A minibinder against an ECF sigma subunit

The starting design was a 67-residue minibinder that laid two helices against an ECF-family RNA polymerase sigma subunit from Marinilabiliaceae. All structures and binding changes described here were computed, not measured.

Target: MNDDLLIKGLKERREQAFTTLLARFRPRVVNTCFGFVRNEQDAEEVAQDVFLEVYQSIDKFNGQVPIHVWLYRLSMQKSIDFIRTKTRKKRWSGFKNFFIDNENTWQLPTDSDASSNMEQKELSELLATVISRLPERQQKAFILSRNEGLSNAEIGTILNTSESAVESLITRANKRLRELLYNYYHNRS

Starting binder: MIDDDNPYDYAGVSILLNRLADKSDSYSEENKKELAKLMLENFEAFIDGEDISEIIKRVKELAKRVS

Modelled complex:
Amino acid sequence: MNDDLLIKGLKERREQAFTTLLARFRPRVVNTCFGFVRNEQDAEEVAQDVFLEVYQSIDKFNGQVPIHVWLYRLSMQKSIDFIRTKTRKKRWSGFKNFFIDNENTWQLPTDSDASSNMEQKELSELLATVISRLPERQQKAFILSRNEGLSNAEIGTILNTSESAVESLITRANKRLRELLYNYYHNRS
Amino acid sequence: MIDDDNPYDYAGVSILLNRLADKSDSYSEENKKELAKLMLENFEAFIDGEDISEIIKRVKELAKRVS
Repeated sequence: MNDDLLIKGLKERREQAFTTLLARFRPRVVNTCFGFVRNEQDAEEVAQDVFLEVYQSIDKFNGQVPIHVWLYRLSMQKSIDFIRTKTRKKRWSGFKNFFIDNENTWQLPTDSDASSNMEQKELSELLATVISRLPERQQKAFILSRNEGLSNAEIGTILNTSESAVESLITRANKRLRELLYNYYHNRS
Repeated sequence: MIDDDNPYDYAGVSILLNRLADKSDSYSEENKKELAKLMLENFEAFIDGEDISEIIKRVKELAKRVS
């Protein structure tokens, strides 16, 4: 089923069109969401919200971009909003010390205190938080490049910007992520 | 499962590592430390776009030890 027939079926609210949409795109949407939120359950939750938005907003979709571009845009924006809300409410004492004072020690919690499962989960959430500290366009370019393996030309189409601007976004993202992670390593060793 | 033919499958490796972490309360101290190392090394490789073939190998070894 080509995209035009799929879009028509979605606008007509045909059940088979939504089944086809999910079969074709759900794995990619979940994978993109995971790139940002770094948690399987959260990625599934955000992905469900993406497809609910498609169902609710398909009448507004005008076909000026391919449907996969629209899905990438929805996936990224909903994921960014999700993790911003989550990280705004959460405080990691070591994580705050890490960013307030570059020379301050952030120590990976030992399992002697509590659950080691909680310590590993805190590490996973730290990684999502670190990505979320980037400006949105840097997050998007970085995730599309590293998590989805897209070329700079493809990313430019999705972000509606030039290939050279994409390269700059990724370079700046890499530099900032290395800086944040470098301070973490000094606190571990 | 991790695709051995894709040395850049950072997300697949991250998913497996997170699943191991969810079960890690029962792991030895040595295995908990190896798990944490792998999570960080995979993320560093993800940032830099580096080949994770050795990380994949170590993740599979850890998964067998704790299964």

The binder's first helix lay against target Phe34, Arg38 and Glu40. Its second ran along target Gln120, Leu123 and Leu127, and ended by Phe142, Arg146 and Arg178. Each variant was built on and compared with the reference, the best design so far, initially this one.

1. S24E with L40F produced weaker predicted binding. Binder position 24 only grazed the target before and after, and Phe40 met the same target Leu123, Tyr184 and Tyr185 as the leucine had. Binder Phe43 lost target Ile131, so the larger ring may have disturbed nearby packing.

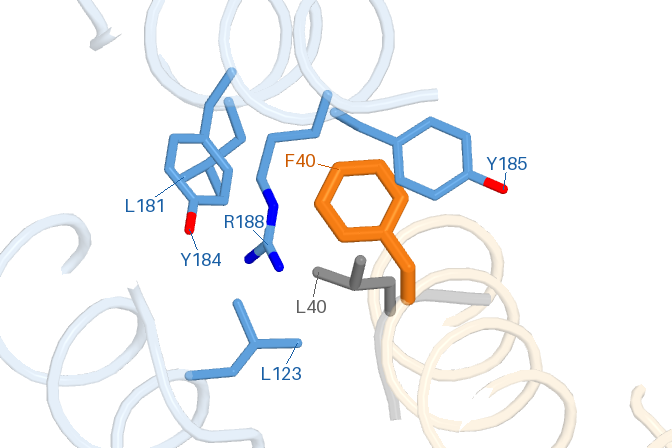
L40F beside target Leu123, Tyr184 and Tyr185, with the old side chain gray, the new one orange and target residues blue. Here and below, any dashes link polar atoms that lie close in one sampled model; the text goes by what most predictions agree on, which may be fewer bonds.

2. Computed against the reference, A11G with K32E was strongly negative for binding. Gly11 gave up most of alanine's contact with target Phe34, and glycine generally destabilizes helices. Glu32 exchanged lysine's packing and hydrogen bond with target Ser116 for a backbone hydrogen bond to Gln120. Either mutation could have been responsible.

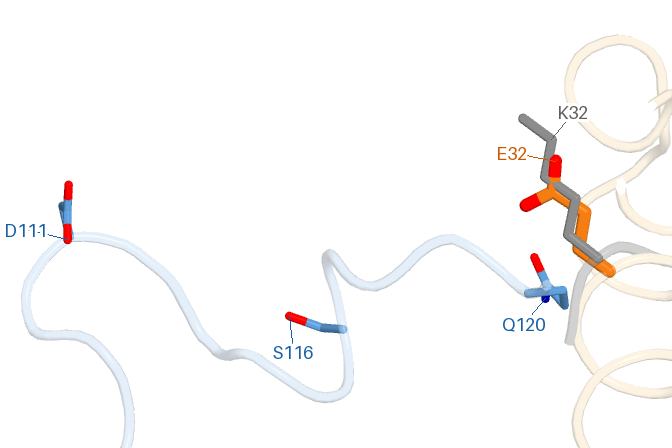
K32E near target Asp111, Ser116 and Gln120.

3. Owing to D25H and F43Y, the modelled complex weakened. The binder's loop lost only a glancing contact with target Asn117. Tyr43 hydrogen-bonded to the backbone of target Leu123 and kept Leu127, but lost Ile131 and Leu181, suggesting that a hydroxyl suited this hydrophobic patch poorly.

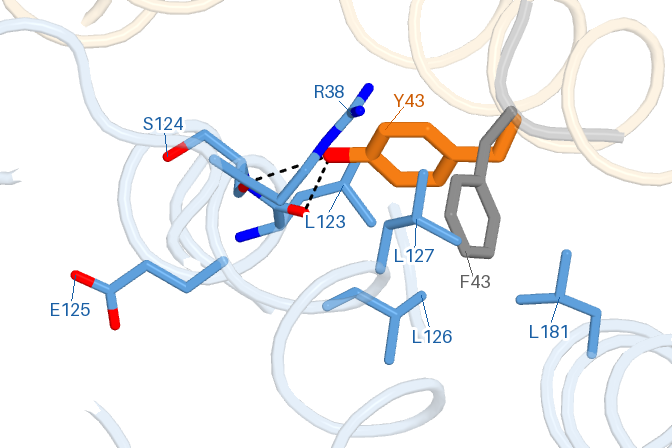
F43Y among target Leu123, Leu127 and Leu181.

4. The thing to know about R19N with F46V is that it greatly weakened the predicted interaction. The variant could not be placed reliably. In the reference, Arg19 formed a salt bridge with target Glu40, and binder Phe46 rested on target Phe142, Arg146 and Asn147; shorter side chains probably served both sites badly.

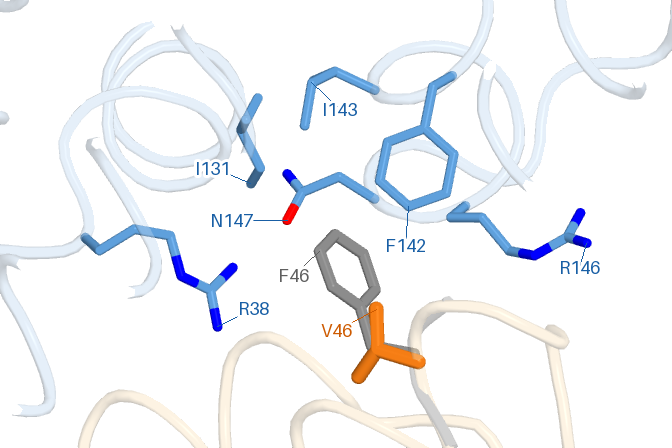
F46V laid onto the reference pose, near target Phe142, Arg146 and Asn147.

5. With S14Y on the binder, predicted affinity fell far below the reference. Ser14 had sat against target Phe34 while hydrogen-bonding to Arg38. No dependable arrangement emerged for the variant, plausibly because tyrosine was too bulky for that space.

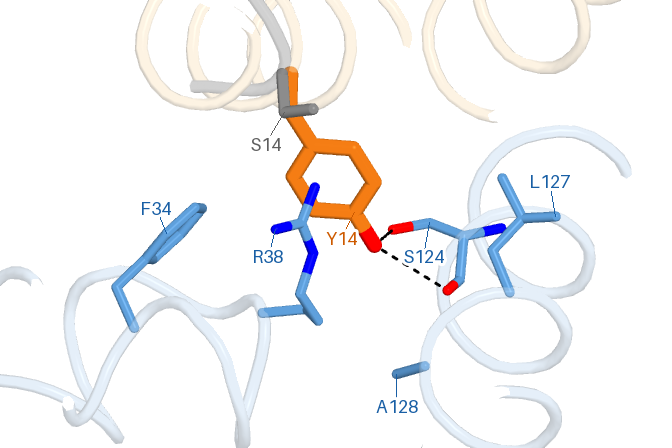
S14Y beside target Phe34, Arg38 and Ser124.

6. L40F with D48N produced much weaker predicted binding. Phe40 lost target Tyr185, and neutral Asn48 made a hydrogen bond to target Arg178 where aspartate had made a salt bridge. Losing the charge pair may have been costly, though D48N was never tried alone.

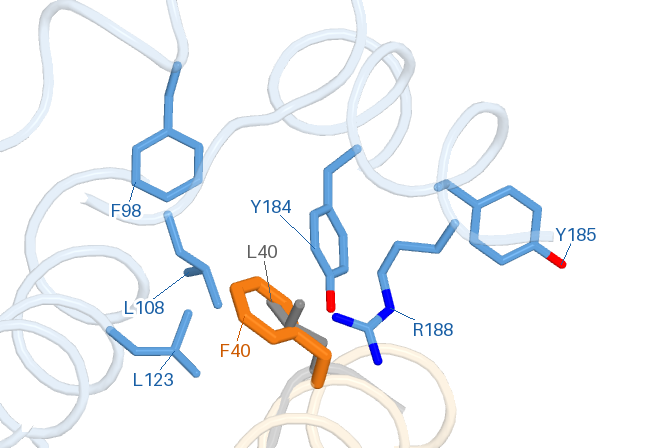
L40F near target Leu123, Tyr184 and Tyr185.

7. Computed against the reference, A11P with E44M was positive for binding, and both were carried forward. Pro11 kept target Phe34 and added Asn31 and Asn147, whereas Met44 gave up glutamate's contacts with target Leu181 and Tyr185. The proline ring's extra packing was the likelier source of the gain, but no variant isolated it.

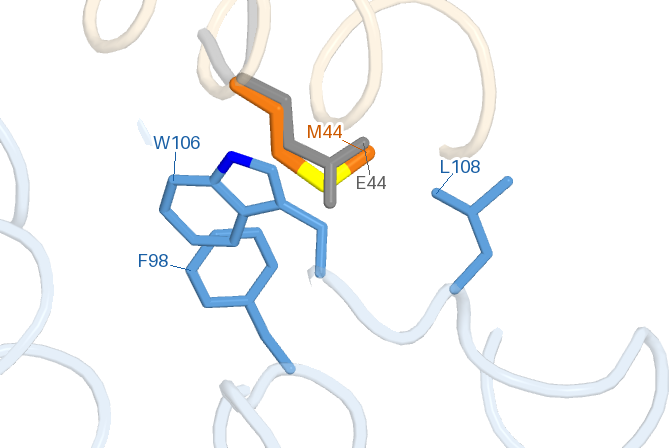
E44M near target Phe98, Trp106 and Leu108, with the old binder laid onto the new pose.

8. Owing to S14L and E41F, the modelled complex weakened sharply, leaving no trustworthy placement. Binder Glu41 had made no lasting target contact. Suspicion therefore fell on Leu14, which added bulk and could not replace serine's hydrogen bond to target Arg38.

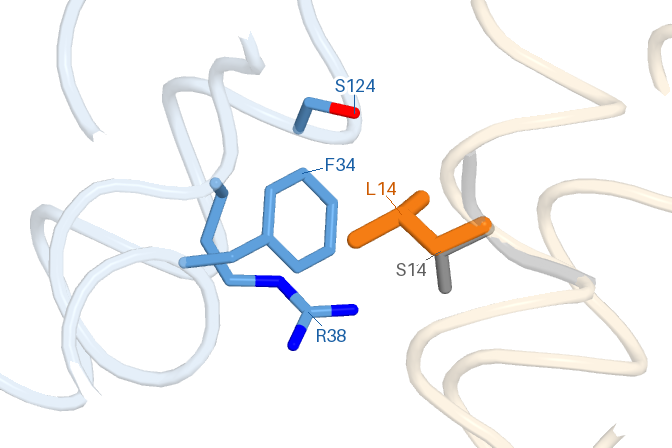
S14L laid onto the reference pose, beside target Phe34, Arg38 and Ser124.

9. The point about K33S with F43Y is that it severely weakened the predicted interaction. The binder's position became uncertain. Lys33 had not steadily touched the target, while Phe43 had lain against target Leu127 and Leu181. The hydroxyl was again a plausible liability, but losing the lysine could also have mattered.

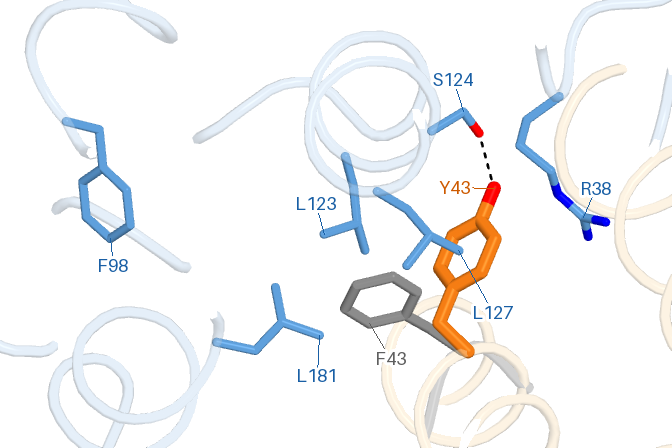
F43Y near target Arg38, Leu127 and Leu181.

10. With L35A and F43Y on the binder, predicted affinity dropped steeply, and no convincing pose was found. Trimming Leu35 presumably removed its packing against target Gln120, while tyrosine again brought a polar group toward target Leu127 and Leu181.

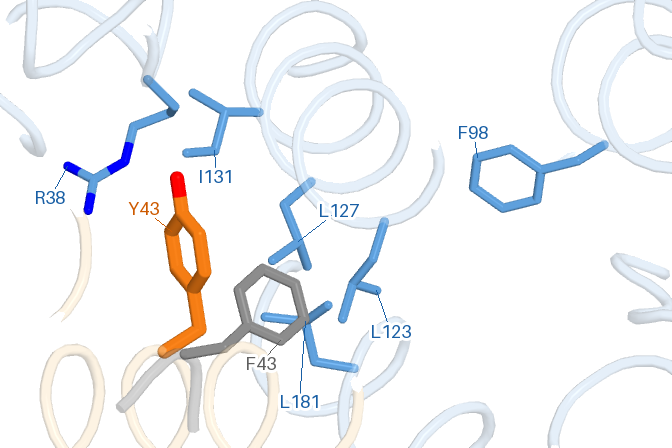
F43Y among target Leu127, Ile131 and Leu181.

11. L16Y with M44E produced tighter predicted binding, and this variant became the reference. The restored Glu44 leaned on target Leu181, while position 16 made no persistent target contact either way. Binder Phe43 gained target Arg38, and binder Ile47 lost a backbone hydrogen bond to target Asn174. The two mutations' contributions could not be separated.

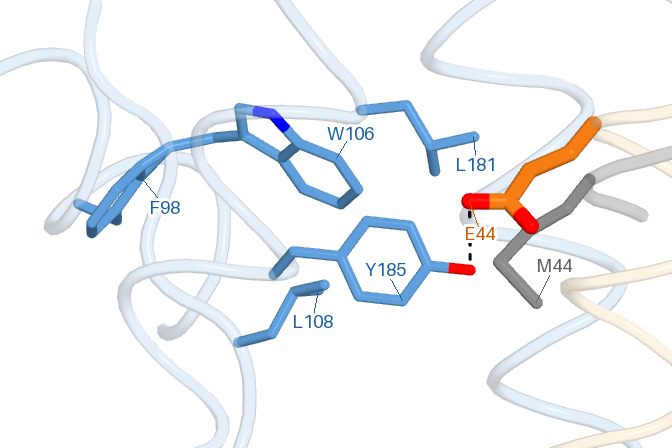
M44E near target Trp106, Leu181 and Tyr185.

12. Computed against the reference, K33N was strongly negative for binding. Neither lysine nor asparagine engaged the target steadily, and binder Ile47 and Asp48 actually gained hydrogen bonds to target Asn174. The contacts did not explain this result.

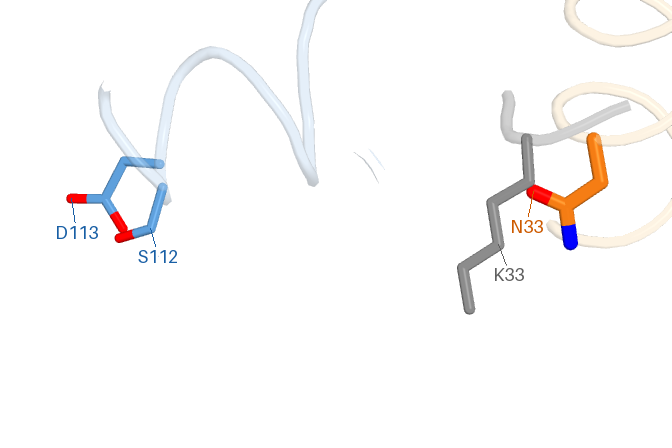
K33N near target Ser112 and Asp113.

13. Owing to F46M, the modelled complex strengthened greatly, and the mutation was kept. Met46 preserved the packing against target Phe142, Arg146 and Asn147 and the backbone hydrogen bond to Arg146. Farther away, binder Asp25 gained a salt bridge with target Lys121, binder Ala36 met target Glu119, and binder Lys32 traded its backbone hydrogen bond to target Gln120 for packing. Flexible methionine may have filled the same site while letting the whole binder settle better.

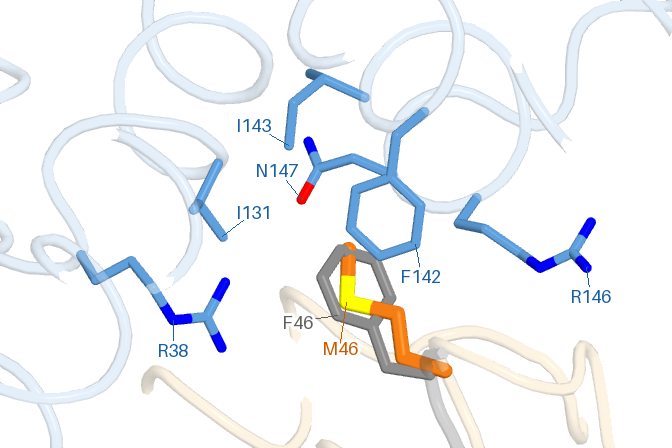
F46M beside target Phe142, Arg146 and Asn147.

14. The thing to know about M46G is that it drastically weakened the predicted interaction. The binder had no well-defined pose. Glycine left no side chain to cover target Phe142, Arg146 and Asn147, which suggested, as the valine variant had, that this site needed hydrophobic reach.

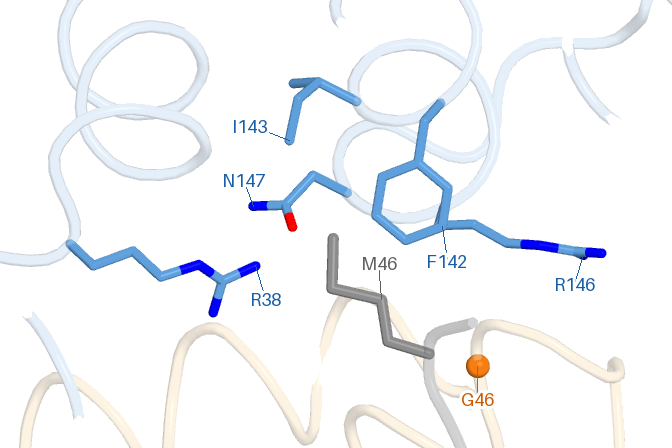
M46G beside target Phe142, Arg146 and Asn147.

15. With S14G on the binder, predicted affinity decreased relative to the reference. Gly14 only brushed target Phe34 and lacked the hydrogen bond to Arg38. Binder Pro11 also lost target Phe34, and binder Asn18 moved its hydrogen bond from the backbone of target Arg38 to that of Glu40. Small size alone seemed insufficient; serine's hydroxyl probably helped position the helix.

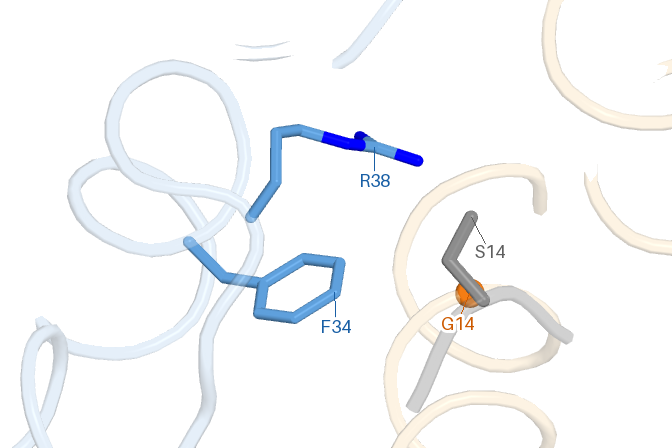
S14G beside target Phe34 and Arg38.

The best design was variant 13, which carried A11P, L16Y and F46M, with Glu44 restored. Its interface was modelled with confidence, and it was predicted to bind far better than the start.

Final binder: MIDDDNPYDYPGVSIYLNRLADKSDSYSEENKKELAKLMLENFEAMIDGEDISEIIKRVKELAKRVS

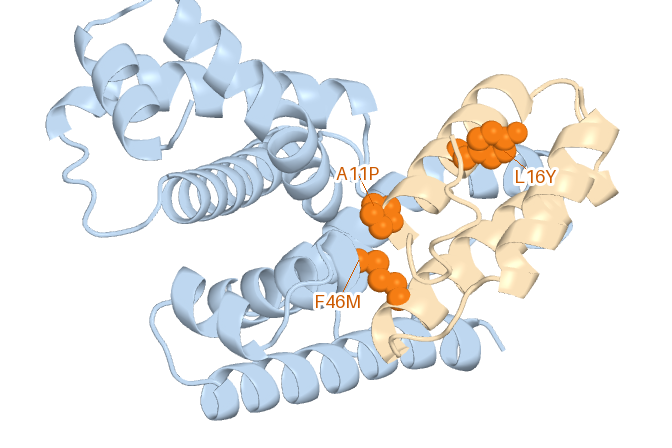
The final complex, with the target pale blue, the binder pale orange and side chains that differ from the start as orange spheres.

On the binder's first helix, the predictions favored compact residues against target Phe34: Pro11, and especially Ser14, small enough to fit yet able to hydrogen-bond to target Arg38. On the second, they favored Phe43 against the target's hydrophobic Leu127, Ile131 and Leu181, and a long, flexible, nonpolar side chain at binder position 46, where methionine gave the only gain traceable to one mutation. Binder Leu35, Met39, Leu40 and Ile47 supplied further packing, while Arg19, Asp25 and Asp48 paired with target Glu40, Lys121 and Arg178, respectively.

The predictions disfavored bulk or glycine at binder position 14, glycine at 46 and, for unexplained reasons, asparagine in place of Lys33. On the weaker evidence of paired mutations, they also argued against tyrosine at 43, phenylalanine at 40, valine at 46 and giving up the salt bridges.